Mutations in an antibody Fv against an archaeal KEOPS complex subunit

A lysine on one strand of the target, an archaeal KEOPS complex subunit, was contacted by both chains of the starting antibody Fv. The site around it took in neighbouring strands, a loop and a helix bearing two glutamates. All structures and effects described here came from a structure prediction model rather than measurement, and real binding may differ.

Target sequence: MPEYSAEIRIFFSSEEEAEIALKAVSLELGQEFERNSKSSAGVEGSSVLLKVVAENATALKASVNSYLKLIGLTYDILGGNSYG

Starting design: VH: QVQLVESGGGVVQPGRSLRLSCAASGFTFSHYGMHWVRQTPDRGLEWVAIISFDESNKFYADSVKGRFTISRDNYKNTLYLQMNSLRAEDTAVYFCARDLERVVGNYEMGYWGQGTLVTVSS VL: DIQMTQSPSTLSASVGDRVTITCRASQSISDFFAWYQQKPGKAPKLLIYKASSLHTGVPSRFSGSGSGTEFTLTISGLQPDDFVTYYCLQQWGPPTFGQGTKVEIK

Computed backbone of the complex, before any changes:
Amino acid sequence: MPEYSAEIRIFFSSEEEAEIALKAVSLELGQEFERNSKSSAGVEGSSVLLKVVAENATALKASVNSYLKLIGLTYDILGGNSYG
Amino acid sequence: QVQLVESGGGVVQPGRSLRLSCAASGFTFSHYGMHWVRQTPDRGLEWVAIISFDESNKFYADSVKGRFTISRDNYKNTLYLQMNSLRAEDTAVYFCARDLERVVGNYEMGYWGQGTLVTVSS
Amino acid sequence: DIQMTQSPSTLSASVGDRVTITCRASQSISDFFAWYQQKPGKAPKLLIYKASSLHTGVPSRFSGSGSGTEFTLTISGLQPDDFVTYYCLQQWGPPTFGQGTKVEIK
């Protein structure tokens, strides 16, 4: 059976910002063991590495879009909170 | 170096409660997910529960749902397992374990404590 | 739950031998798979993660392979300390361990 996967690295200005982003996505990422996909996220330096493995392309797209939306919201919050 | 030390094991009667603790040192505790795993000679290794680095996610094996609660105190660098309504089948050595990497959603158990024995019998 | 079936349950071998332990998953788990070693009276120790990646400090005589439903641990050139028990673990769903394989001296 083919499996579909994506690895996405999102760069932030600092490790602290990446850590905030990881915390934000963790609220969604681990809410349940998914039947059709598996997702994980980690911090590497000042970036977040998101990995998704899915049984089909539709499931992959849905998961990736959901997590990217959360990352986008986090980025907006970081930009609004920390300009000096 | 990573160090995990479990405590709180002992002998208890069925239906009673016990709280296990796991003291962590040698790493930034608040960065890593933590697990409880138990082992018996006849059933082998059984994963019990995980708590995410920031406590936002907790998951339990079906055998303990509703009876056990995993928690952590990131200020005290301590992981806990509250075990209520204990049964004979809960008799095991209980290990705490840390995730291998600073990752959420990939539950690799990289480092383990020495274990503490819980015996549930009349 | 995803069941992990190890074979053999017991394996007899001599120092210097090459041995292979197999673990089969009841469904595809991609590479969300690990091998652990456990010496008597000690906690399990991670050997291989992501099916084939060697954990830090683990000797190169240990190797892992597989993806999907079938996974193998190979020990090339058994040493005296290797005559212990090995467990597999899946991490696709709620983690579940295999029943273990005891490697005994012949």

Numbering runs sequentially along each chain, without an antibody numbering scheme, making that lysine target K38. Each round was compared with the working design, the best up to that point.

Round 1. Heavy-chain N106S + light-chain Q91N changed an asparagine that grazed target S40 and a glutamine whose backbone hydrogen-bonded to target K38. Predicted binding was essentially unchanged, and neither mutation was kept. The serine remained peripheral, and the backbone bond, which needs no particular side chain, survived.

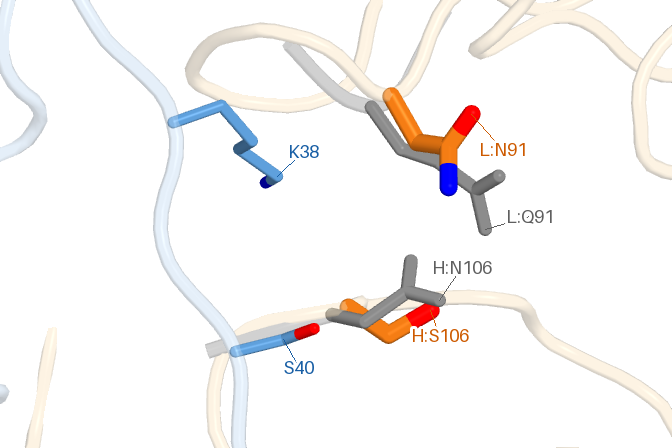
Heavy-chain N106S + light-chain Q91N beside target K38 and S40, with old side chains gray, new ones orange and target residues blue. Dashes in these pictures mark polar contacts in a single prediction; only those that persist from model to model count as bonds in the text.

Round 2. Heavy-chain Y107E + light-chain K50L replaced a ring resting on target F33 and a lysine near the like-charged target K51. By the model, this variant was less likely to bind, and it was dropped. Neither new residue held a steady contact, so the lost aromatic packing may have outweighed any relief from repulsion.

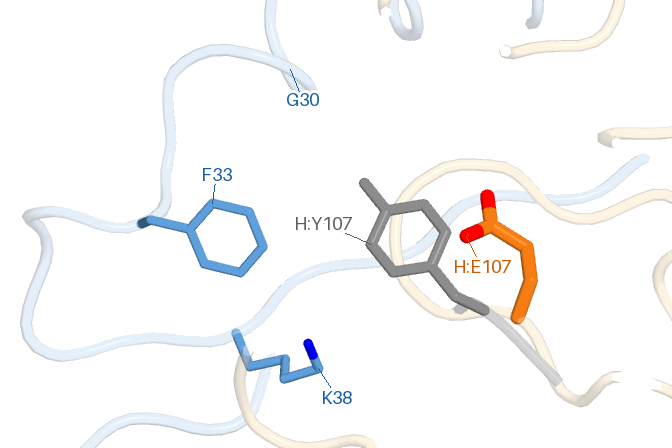
Heavy-chain Y107E with target G30, F33 and K38.

Round 3. Heavy-chain N57F put a ring where asparagine had lain against target G30. The complex was predicted to be about as stable, so the asparagine stayed. The phenylalanine reached target G30 and F33, but heavy-chain F59 lost its own contact with that glycine, suggesting an even trade.

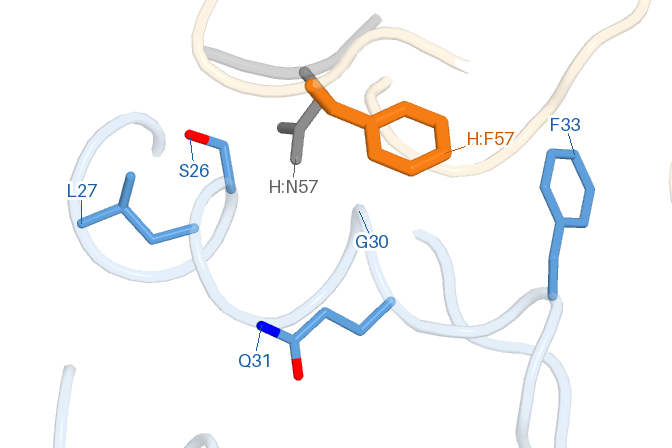
Heavy-chain N57F with target G30, Q31 and F33.

Round 4. Heavy-chain F59L + light-chain P95R altered a phenylalanine covering target G30, Q31 and F33 and a proline that brushed target F33. The pair was predicted to destabilize the complex and was discarded. The leucine retained only target F33, while the arginine formed a salt bridge with target E32 but approached the positive K38. Reduced packing or repulsion could have been responsible.

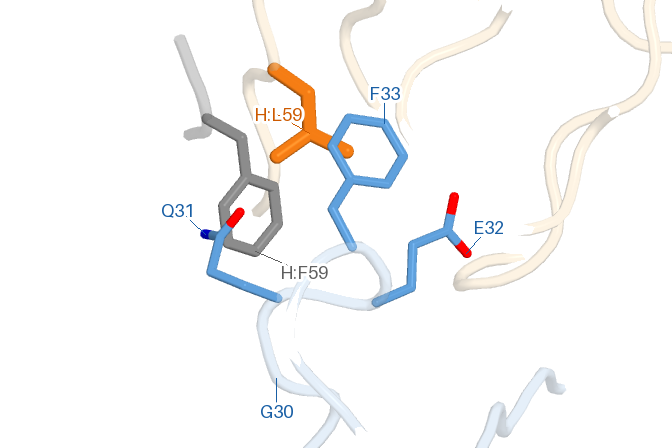
Heavy-chain F59L with target G30, Q31, E32 and F33.

Round 5. Heavy-chain R102N removed an arginine that formed salt bridges with E15 and E19 on the target helix. Binding became less likely in the model, and the arginine was retained. The short, neutral asparagine made only glancing contacts, which pointed to a need for reach and positive charge beside these glutamates.

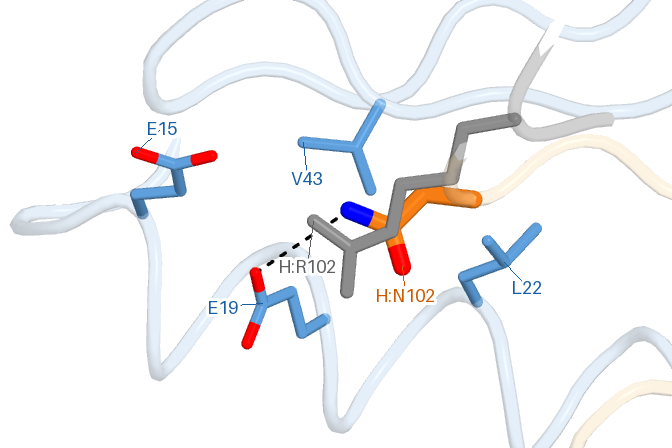
Heavy-chain R102N with target E15, E19, L22 and V43.

Round 6. Light-chain F32D introduced an acid in place of a ring lying against target K38 and V53. The model predicted a less stable complex, and the mutation was dropped. The aspartate paired with target K38, but the ring's packing and the heavy-chain G105 backbone bond to that lysine disappeared. An added salt bridge apparently did not cover these losses.

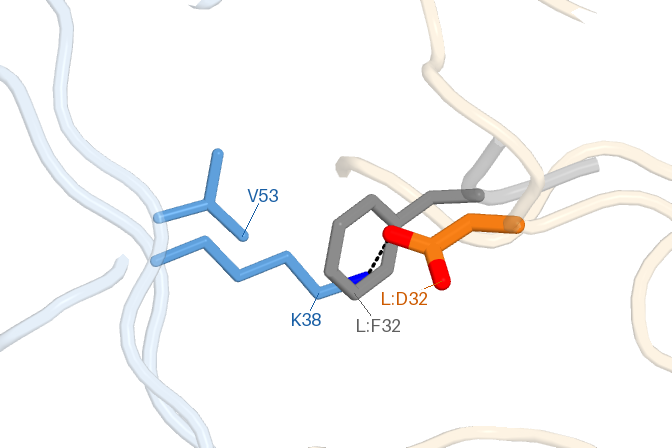
Light-chain F32D with target K38 and V53.

Round 7. Heavy-chain S52W+G105N enlarged a serine with no steady target contact and a glycine whose backbone bonded to target K38. The result was more likely to bind, by the model, and became the working design. The tryptophan settled against target S26 and L29. The asparagine kept the backbone bond and added hydrogen bonds to target E34, K38 and the S39 backbone. Elsewhere, light-chain D31 and F32 engaged target K51, while heavy-chain N57 and F59 left target G30. Both packing and hydrogen bonding plausibly helped, but their shares could not be separated.

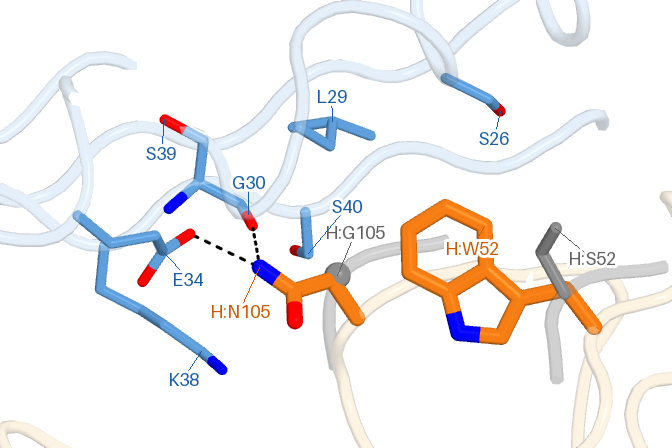
Heavy-chain S52W+G105N with target S26, L29, E34, K38 and S39.

Round 8. Heavy-chain F53N+N105Q+Y107E changed a ring on target L22 and K23, the newly installed asparagine bonded around target K38, and a tyrosine now only grazing that lysine. Together they were predicted to destabilize the complex severely, and none was kept. Heavy-chain N53 had no steady contact, and Q105 exchanged the hydrogen bonds for packing on target F33. Contacts with target A41 to V43 also thinned. A salt bridge from the glutamate to target K38 seemed unable to compensate.

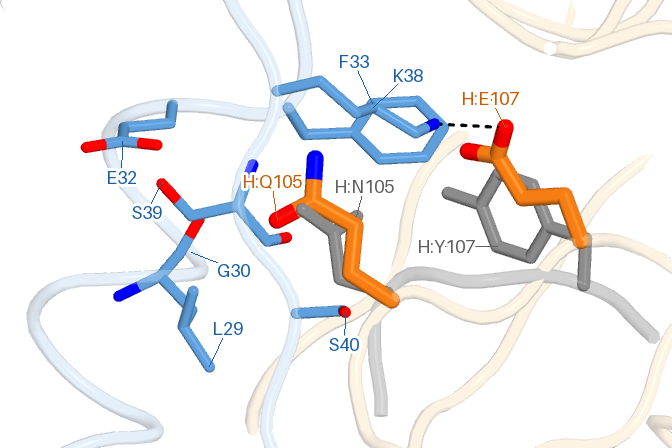
Heavy-chain N105Q+Y107E with target F33, K38, S39 and S40.

Round 9. Light-chain F32Y added a hydroxyl to the ring touching target K38 and K51. It made no appreciable difference to predicted binding and was not adopted. The tyrosine preserved both contacts and hydrogen-bonded to target S40, suggesting that the ring mattered more than the extra bond.

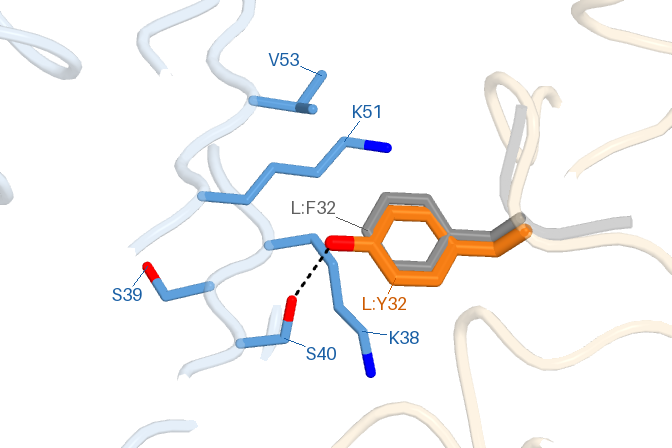
Light-chain F32Y with target K38, S40 and K51.

Round 10. Heavy-chain F53R+V104T + light-chain S30R replaced the ring on target L22 and K23, a valine packed and backbone-bonded to target A41, and a serine hydrogen-bonded to target E3. The model rated this variant far less likely to bind, and it was discarded. The arginines formed salt bridges with target E19 and E3, respectively, but packing on target K23 and A41 was lost. Heavy-chain R102 also released target V43. The lost nonpolar and backbone contacts probably outweighed the new charge pairs, though no single mutation could be blamed.

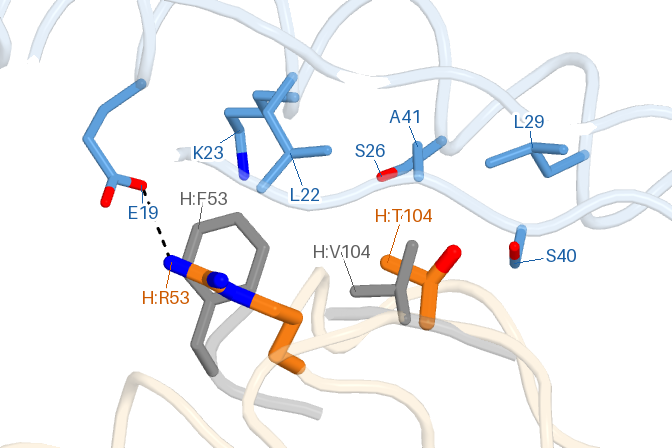
Heavy-chain F53R+V104T with target E19, L22, K23 and A41.

Round 11. Light-chain S30K+F32L changed the serine bonded to target E3 and the ring on target K38 and K51. A large destabilization was predicted, leaving the working design as it was. The lysine touched target V53 instead of E3, and the leucine held only target K38. Target K51 lost its salt bridge with light-chain D31 and lay near light-chain K50, so poorer packing and repulsion may have combined.

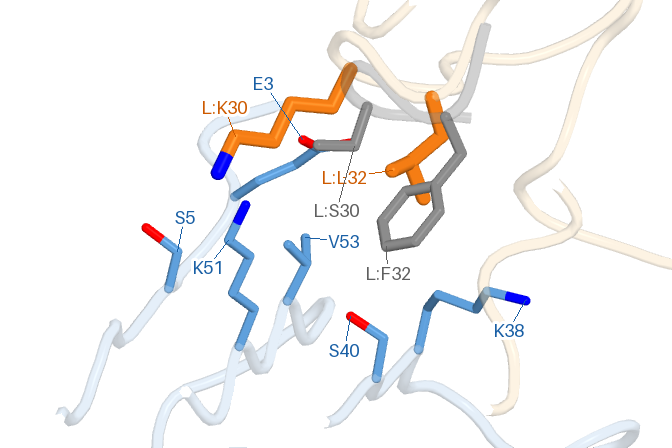
Light-chain S30K+F32L with target E3, K38, K51 and V53.

Round 12. Heavy-chain N57K lengthened a residue that by then had no steady target contact. It was predicted to stabilize the complex and was carried forward. The lysine hydrogen-bonded to the backbone of target S26, L27 and L29, and heavy-chain F59 regained target G30. Exposed carbonyls at the end of a helix suit a positive amine, which probably explained the gain.

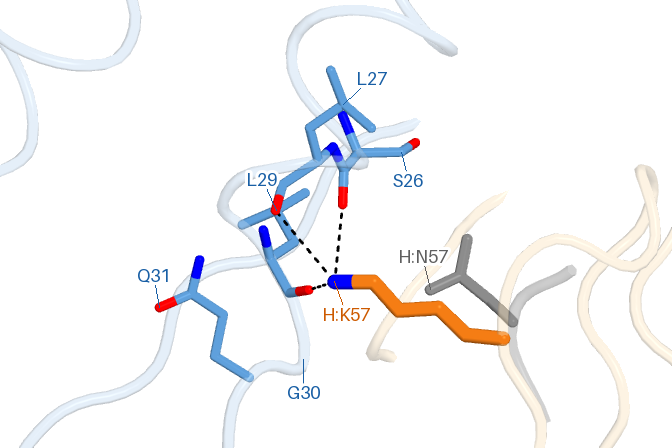
Heavy-chain N57K with target S26, L27, L29 and G30.

Round 13. Heavy-chain H31K+E101R+N106A replaced a histidine just reaching target E15 and E19, a glutamate without steady contact, and the asparagine grazing target S40. Binding became more likely in the model, and all three entered the working design. The lysine formed salt bridges with both target glutamates, while the other two positions gained no contacts. Charge pairing was the most visible explanation, but the mutations were not tested separately.

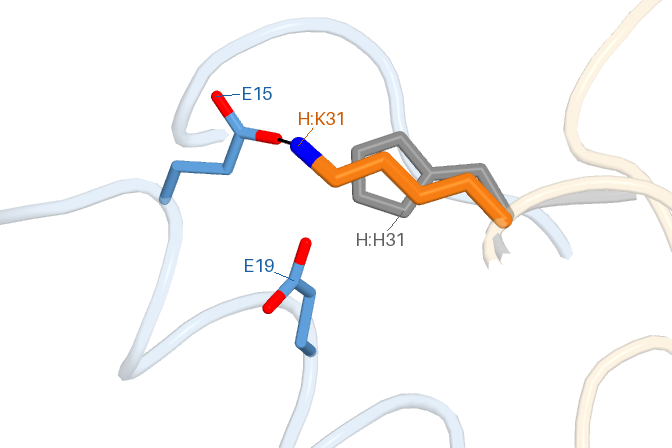
Heavy-chain H31K with target E15 and E19.

Round 14. Light-chain D31S+F32R altered an aspartate paired with target K51, though close to the like-charged E7, and the ring on target K38 and K51. The modelled complex was less stable, so both mutations were dropped. The serine made no steady contact, and the arginine touched only target K38. Losing the hold on target K51 and adding positive charge near two lysines were plausible causes.

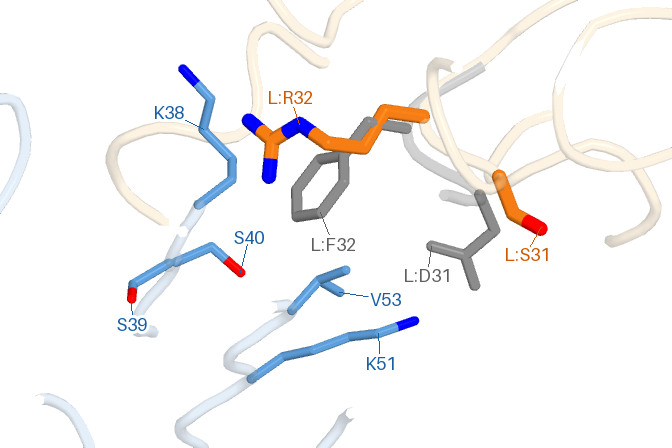
Light-chain D31S+F32R with target K38, K51 and V53.

Round 15. Heavy-chain V104I enlarged the valine whose backbone paired with that of target A41. By the model, the variant was about as likely to bind, and valine stayed. The isoleucine kept the bond and reached target L22 and L29, but heavy-chain F53 lost target L22 and heavy-chain K57 lost its bond to target S26. Gains and losses may have cancelled.

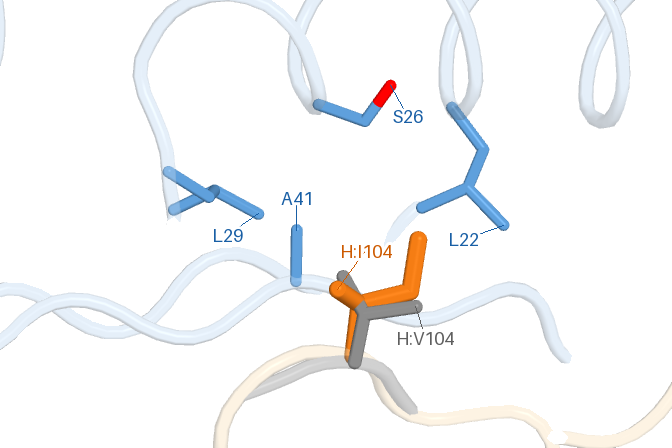
Heavy-chain V104I with target L22, S26, L29 and A41.

The best design overall emerged from round 13, carrying heavy-chain H31K+S52W+N57K+E101R+G105N+N106A and an unchanged light chain. It was predicted to be far more likely to bind than the start, and its interface was modelled with confidence.

Final design: VH: QVQLVESGGGVVQPGRSLRLSCAASGFTFSKYGMHWVRQTPDRGLEWVAIIWFDESKKFYADSVKGRFTISRDNYKNTLYLQMNSLRAEDTAVYFCARDLRRVVNAYEMGYWGQGTLVTVSS VL: DIQMTQSPSTLSASVGDRVTITCRASQSISDFFAWYQQKPGKAPKLLIYKASSLHTGVPSRFSGSGSGTEFTLTISGLQPDDFVTYYCLQQWGPPTFGQGTKVEIK

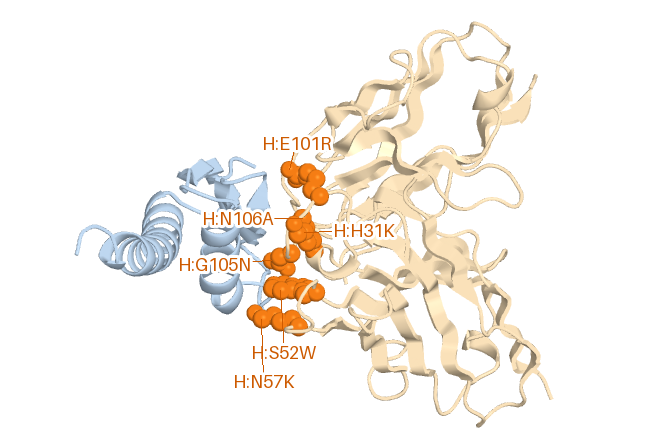
The whole final complex, with the target pale blue, the binder pale orange and side chains that differ from the start as orange spheres.

Along the target helix, the predictions favored long positive side chains at heavy-chain 31 and 102, facing target E15 and E19, and a lysine at heavy-chain 57 for the backbone at the helix end. They favored aromatic rings at heavy-chain 52 and 53, over target L22 to G30, and phenylalanine or tyrosine at light-chain 32, against target K38 and K51. Along the strand from target K38 to V43, they favored asparagine at heavy-chain 105, valine or isoleucine at 104, and intact backbone bonds. Support for heavy-chain 31, 52, 53 and 105 came only from combined mutations, and light-chain W92, which also covered target K38, was never varied. The main thing to avoid was trading an interface ring for a smaller or charged side chain: every variant that did so was predicted to bind less well, even when it gained a salt bridge.